# Mutational analysis of a minibinder against a Prevotellaceae DUF4410 protein

The starting design is a 65-residue minibinder that rests its second and third helices against a DUF4410 domain-containing protein from Prevotellaceae. All structures and effects on binding described here come from computation rather than experiment.

Target sequence: MKRIFVAIAAIFSSLSMLAGSDVEFVKGNACIIEEPKNCSVEVTFKNLSIEGKPYMQYLKERGEQNVADWDKDIKAAIDEFVKEFNSDNKKGLKVNRGQTDKSDYRMVIDLKKMDLGSGAASVLIGFGAGGVRMYCDITVYEGKNPVAVLKGDGVNGGSGYTESKRLRDAFEEMAEDTVKTLKRACKNSK

Starting binder sequence: MELTPAEEEFVAAVKARLRAKGVDPDTPGIDLFIDRVIEEIREDGLPNPLHRAPTIADEIARATQ

Modelled complex:
Amino acid sequence: MKRIFVAIAAIFSSLSMLAGSDVEFVKGNACIIEEPKNCSVEVTFKNLSIEGKPYMQYLKERGEQNVADWDKDIKAAIDEFVKEFNSDNKKGLKVNRGQTDKSDYRMVIDLKKMDLGSGAASVLIGFGAGGVRMYCDITVYEGKNPVAVLKGDGVNGGSGYTESKRLRDAFEEMAEDTVKTLKRACKNSK
Amino acid sequence: MELTPAEEEFVAAVKARLRAKGVDPDTPGIDLFIDRVIEEIREDGLPNPLHRAPTIADEIARATQ
Repeated sequence: MKRIFVAIAAIFSSLSMLAGSDVEFVKGNACIIEEPKNCSVEVTFKNLSIEGKPYMQYLKERGEQNVADWDKDIKAAIDEFVKEFNSDNKKGLKVNRGQTDKSDYRMVIDLKKMDLGSGAASVLIGFGAGGVRMYCDITVYEGKNPVAVLKGDGVNGGSGYTESKRLRDAFEEMAEDTVKTLKRACKNSK
Repeated sequence: MELTPAEEEFVAAVKARLRAKGVDPDTPGIDLFIDRVIEEIREDGLPNPLHRAPTIADEIARATQ
């Protein structure tokens, strides 16, 4: 019994490590995660496609007020990222929204592609089309120098009934995964 | 659930758009989903959800097709 349980636990541990890595470390110094320094967080979306359309076209097709809501929703999502990042990394790098000129590092999250999922499918059919799936580049800069590069490859974290809630949940998941991936990459580099 | 006048206008707008898209707004589950949406919007502190009606209706329409 205990030998079978140990083998099952080992299998689940391997699957857990594989499943928890929607954010990949690409290159650079992952050990910045251990430095007790400040890092600003900003999100860019110049070339973002949402549901297969350029993001501004997507928002404008629903009305001009949705452009204003996007700014609010993105700010709230960054705040969820900051909260979760700092909660998962209590000793070491601290992130914040804004204060770029007062921070040692600057994290730029460049959103490339996003599917916003469907809350209606889970209610109307009994299972969902899934949450938000986000594809992004995450670069940490020191001045002009990119010191750590990661990528989000289908980050999935949303389960809300509104797109706003699903977006916040996805940023929360991205923060958790970024911390885990940096910590793992730092450990492996030693 | 007791709705504000703005929320009643939102529900009416969602259902009008569903009819325009050929979706029966009396389809089972639609009222429950709309109630869940309103609950989340209230938690976000948005008192007038009307401008979100097209997005919500389109999401419902996609789920019923």

On binder helix 2, I30, L32 and F33 cover a largely nonpolar target patch around A120, V123 and L124, while R36, V37 and E40 meet the target loop bearing Y161. On helix 3, H51 and R52 engage target D69, and E59 reaches target S118 and R166. This design is the first baseline.

## L32M and E40L

Binder L32 rests on target V123, and E40 hydrogen-bonds to the target loop at Y161 and T162. With methionine and leucine in their places, predicted affinity falls sharply, and no reliable pose emerges. Leucine cannot make glutamate's hydrogen bonds, a plausible cause, although L32M may contribute.

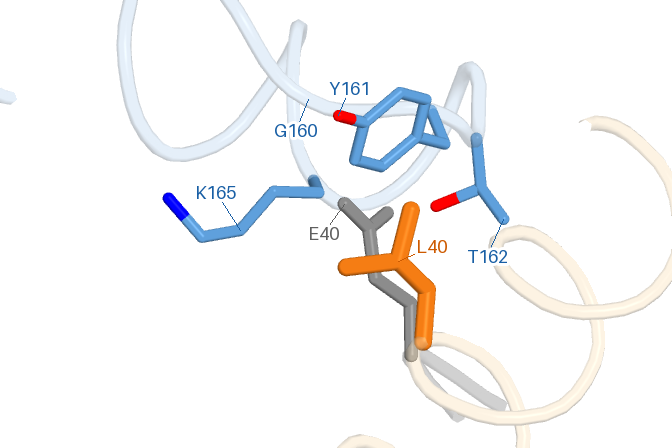
E40L overlaid on the earlier pose, with the old side chain gray, the new one orange and target G160, Y161, T162 and K165 blue. In every panel, a dashed line is a polar contact in that particular model; the text goes by what most predictions agree on, which may be fewer bonds.

## R52K and T55I

In helix 3, R52 forms a salt bridge with target D69, and T55 hydrogen-bonds to target R62. The design carrying R52K and T55I scores above the baseline and replaces it. Lysine keeps the bridge, while isoleucine trades the hydrogen bond for packing against target R62 and N66. That packing may help, but neither mutation is tested alone.

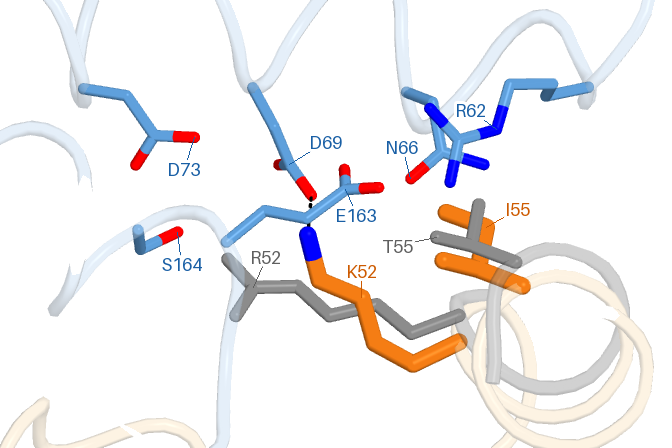
T55I and R52K with nearby target residues, including R62, N66 and D69.

## I30V

I30V trims a helix 2 side chain that leans on target L124. Predicted affinity rises, and the mutation is kept. Valine only grazes L124, so the contacts do not explain the gain.

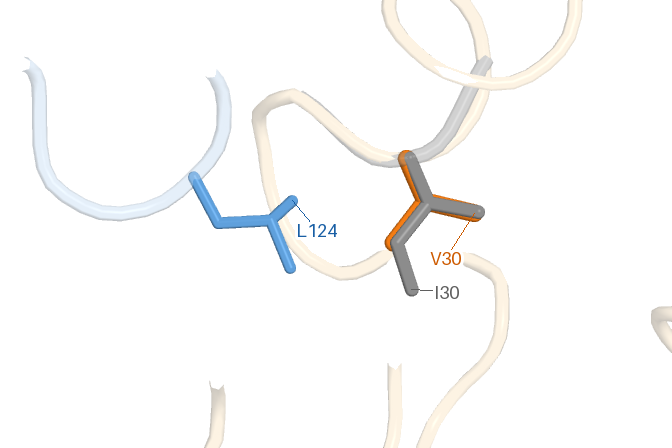
I30V beside target L124.

## G29L

G29L adds a side chain where helix 2 only brushes target V123 and L124. The modelled interaction gets weaker, and glycine stays. Leucine reaches L124, but binder L32 loses its packing with V123 and binder E59 its bond to the target A120 backbone, suggesting that the added bulk disturbs the fit.

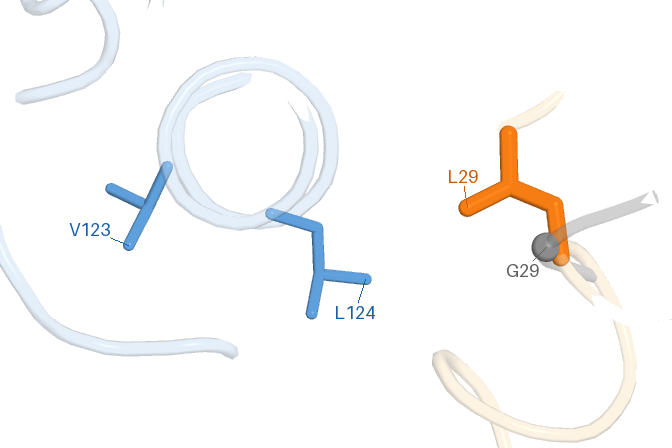
G29L with target V123 and L124.

## R36Q and E40T

Binder R36 lies against target Y161, whose loop E40 holds. With R36Q and E40T, the design is expected to be a much weaker binder and is set aside. Glutamine keeps the packing and adds a hydrogen bond to Y161, but threonine merely rests against target T162. It is probably too short to reproduce glutamate's bonds to the loop.

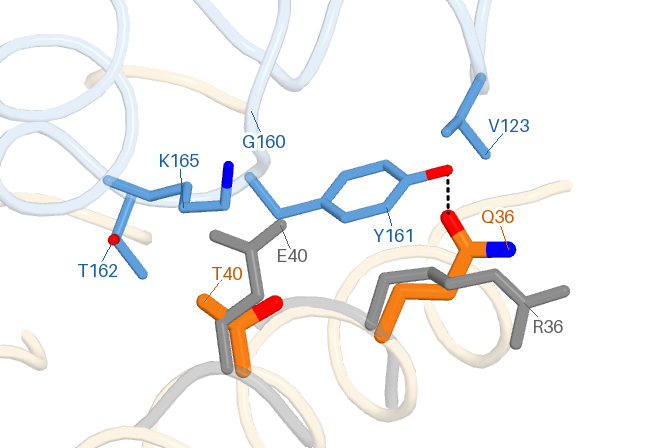
E40T and R36Q with target V123, G160, Y161, T162 and K165.

## F33S and D44L

Binder F33 spans target G119, A120, V123 and Y161, and D44 pairs with target R168. Changing them to serine and leucine is predicted to diminish binding, so neither is kept. Serine hardly reaches the patch, and binder E59 loses its backbone hydrogen bonds. Leucine packs against target S164, K165 and R168, apparently too little to offset the lost ring and salt bridge.

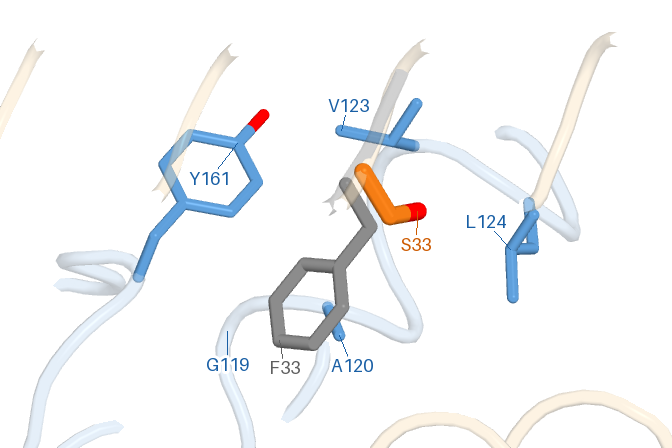
F33S with target G119, A120, V123, L124 and Y161.

## P28E, F33H, H51A and I55V

Binder P28 skims target L124, F33 fills the nonpolar patch, H51 hydrogen-bonds to target D69, and I55 lies on target R62. Mutated together, they give a design that scores far below the baseline and has no dependable pose. A more polar ring at 33 and the missing bonding group at 51 are possible causes, but the effects cannot be separated.

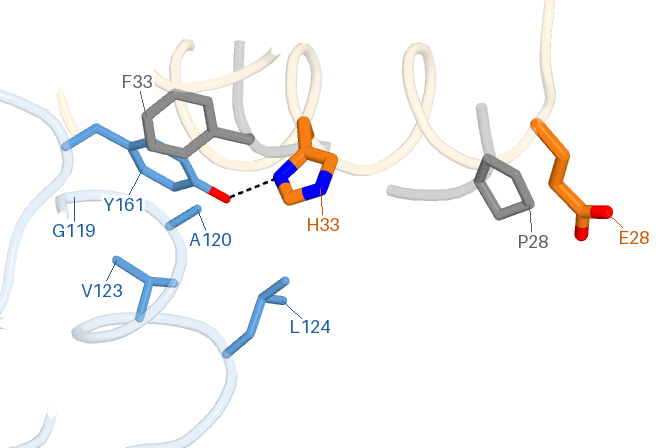
F33H and P28E with target G119, A120, V123, L124 and Y161.

## G29L, R36F, I41Y and P47L

On helix 2, G29 lightly contacts target V123 and L124, R36 rests on target Y161, and I41 scarcely meets target T162. Binder P47, in a loop, has no steady partner. The four mutations together are predicted to boost binding, and all enter the baseline.

L29 now packs against L124, F36 against both V123 and Y161, and Y41 against T162. L47 still makes no stable contact, while binder K52 gains a hydrogen bond to target N66. Broader coverage by the aromatic rings is a reasonable explanation, though unproven. G29L was unfavorable alone, so it may be merely tolerated here or may depend on its new neighbors.

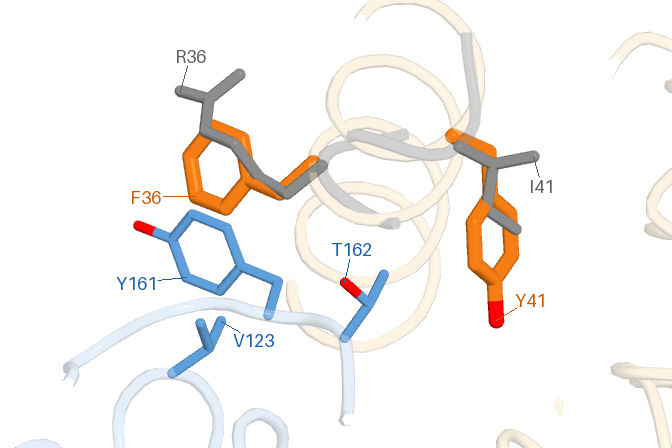
R36F and I41Y with target V123, Y161 and T162.

## F36Y, E40D, E59Q and T64K

Binder F36 covers target V123 and Y161, E40 holds the loop, E59 bridges to target R166 and bonds to the G119 and A120 backbone, and T64 grazes target L124. After these mutations predicted affinity falls steeply, and the baseline stands. Y36 preserves the packing and K64 reaches L124. However, D40 loses the hydrogen bonds to target T162 despite gaining a bridge to K165, and Q59 loses R166 and the A120 bond. Reach at 40 and charge at 59 probably both matter.

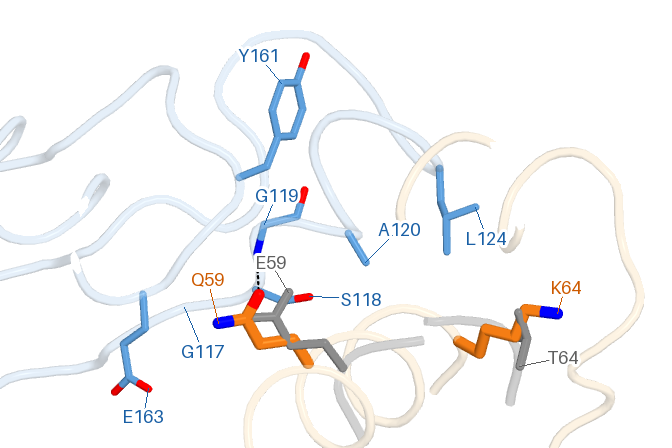
E59Q and T64K with target residues including S118, G119, A120 and L124.

## K52A and I60V

These mutations shorten binder K52, which engages target N66 and D69, and I60, which sits against target L124. The modelled interaction gets far weaker, leaving no trustworthy pose, and both are dropped. Alanine cannot form the salt bridge, and valine may also loosen the packing of helix 3.

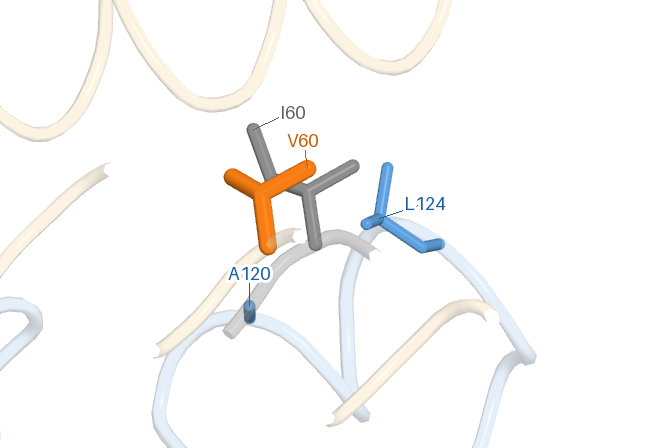
I60V with target A120 and L124.

## L32M, F36M, V37Y and H51T

Binder L32 brushes target V123, F36 and V37 both meet target Y161, and H51 contacts target Q65 and D69. The mutated design scores far below the baseline and cannot be placed with confidence. Crowding by tyrosine or loss of the ring at 36 could be responsible, but there are no contacts to confirm either.

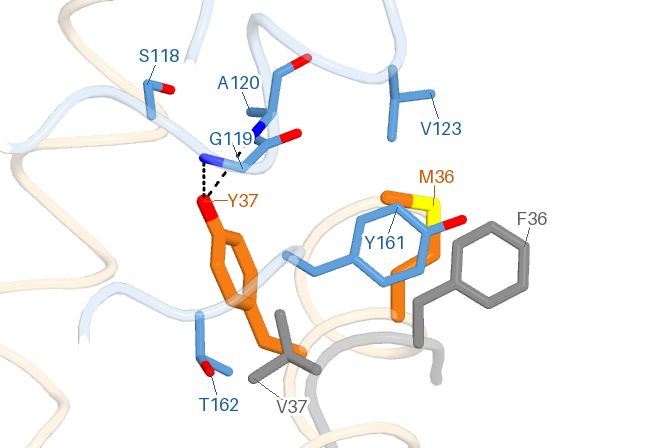
V37Y and F36M with target residues including V123, Y161 and T162.

## L32F

L32F enlarges a helix 2 residue that only skims target V123. Predicted affinity falls a long way, so leucine remains. The ring finds no steady target contact, and the hydrogen bonds from binder K52 to target N66 and from binder E59 to target A120 disappear, while binder Y41 and K52 engage target E163. The cost seems indirect, perhaps through altered seating of the helices.

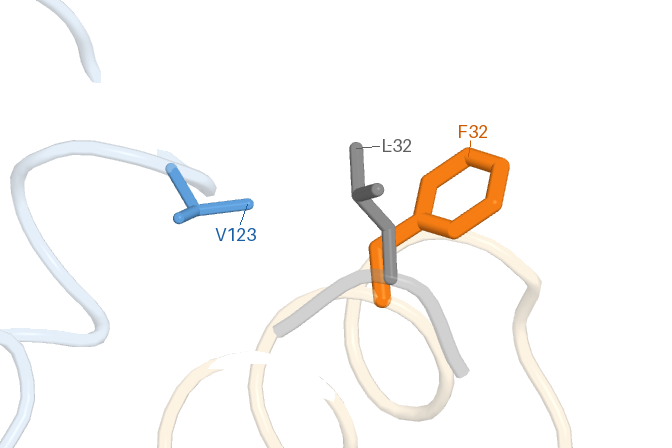
L32F beside target V123.

## F33M, F36V, E59V and A63S

Binder F33 and F36 each span target V123 and Y161, E59 bonds to target G119, A120 and R166, and A63 lies on target A120 and L124. Replacing all four is predicted to diminish binding greatly, and none is retained. The pose shifts, with M33 and V36 packing only against Y161 and V59 making little contact. S63 takes over the backbone bonds to G119 and A120, which apparently cannot make up for the missing rings and charge.

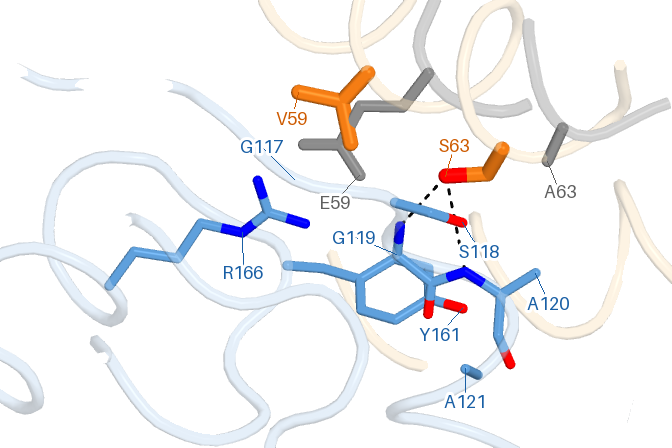
E59V and A63S with target residues including G119, A120, Y161 and R166.

## F33Y, F36R, E40L and Y41A

These mutations alter the face of helix 2 where F33 and F36 cover target V123 and Y161, E40 bonds to the loop, and Y41 meets target T162. The design is expected to be a far weaker binder than the baseline and yields no credible pose. It likely suffers from losing hydrogen bonds and nonpolar packing at once.

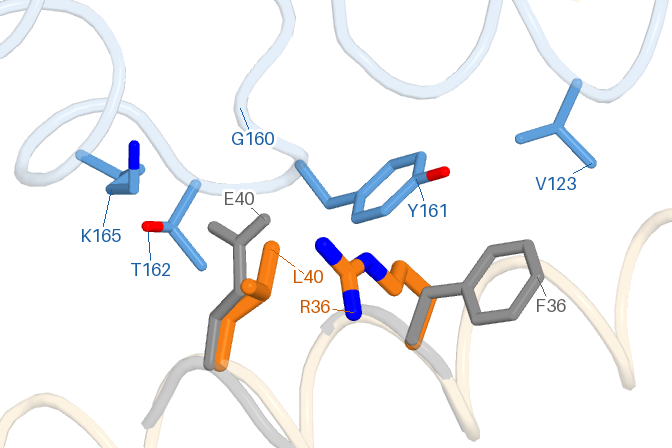
E40L and F36R overlaid on the earlier pose, with target V123, G160, Y161, T162 and K165.

## L29E, V37T, H51N and E59Y

Binder L29 and V37 rest on target L124 and Y161, while H51 and E59 bond to target D69 and R166. With all four mutated, the modelled interaction gets much weaker, and the baseline is unchanged. E29 hardly meets L124, T37 moves to target T162, and N51 loses D69. Y59 packs against target L116, E163 and R166 in a shifted pose that draws binder F33 off target G119 and A120. This new packing seems a poor substitute for glutamate's polar bonds.

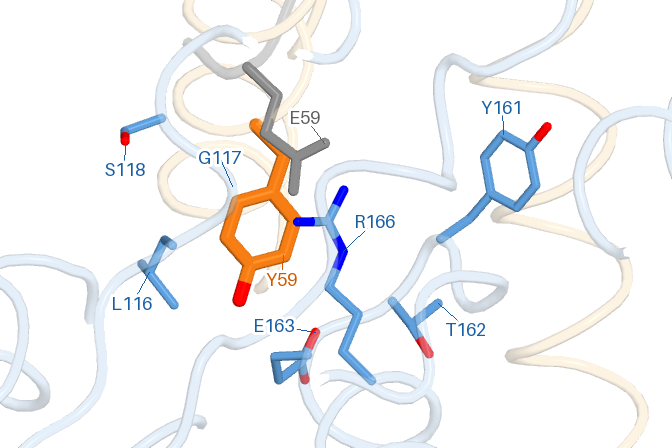
E59Y with target residues including L116, E163 and R166.

## T64S

T64S removes a methyl group near the end of helix 3, where threonine grazes target L124. Predicted affinity is essentially unchanged, and the baseline keeps threonine. Serine makes the same glancing contact, suggesting that the methyl contributes little.

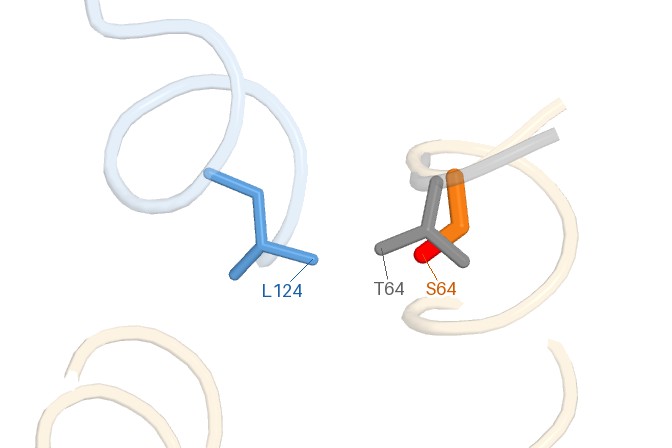
T64S beside target L124.

## The design with G29L, I30V, R36F, I41Y, P47L, R52K and T55I

The best design carries these seven mutations, scores far above the starting design and has a confidently predicted interface.

Final binder sequence: MELTPAEEEFVAAVKARLRAKGVDPDTPLVDLFIDFVIEEYREDGLLNPLHKAPIIADEIARATQ

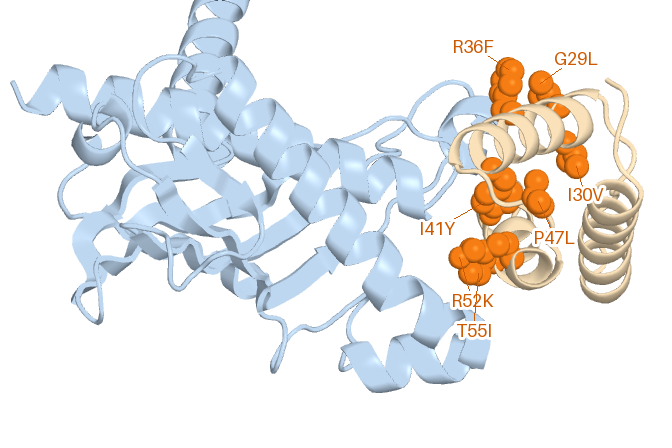
The final complex, with the target pale blue, the binder pale orange and side chains that differ from the start as orange spheres.

The predictions favor a nonpolar center flanked by well-placed charges. Phenylalanines at binder positions 33 and 36 cover target V123 and Y161, binder V37 and Y41 extend the packing along the loop, and binder L29, I60 and A63 surround target L124. Glutamate appears suited to position 40, where it reaches the loop backbone, and to position 59, where it meets the target G119 and A120 backbone and R166. At the edges, the models favor an acid at 44 for target R168, a hydrogen-bonding residue at 51 and a cation at 52 for target D69, and a nonpolar side chain at 55 against target R62.

Single mutations support valine over isoleucine at 30 and argue against phenylalanine at 32 or leucine at 29 on its own. The remaining preferences rest on combined mutations and are less certain. Even so, every design that replaces binder F33, E40, H51 or E59 scores below its baseline, so the predictions favor leaving these residues intact.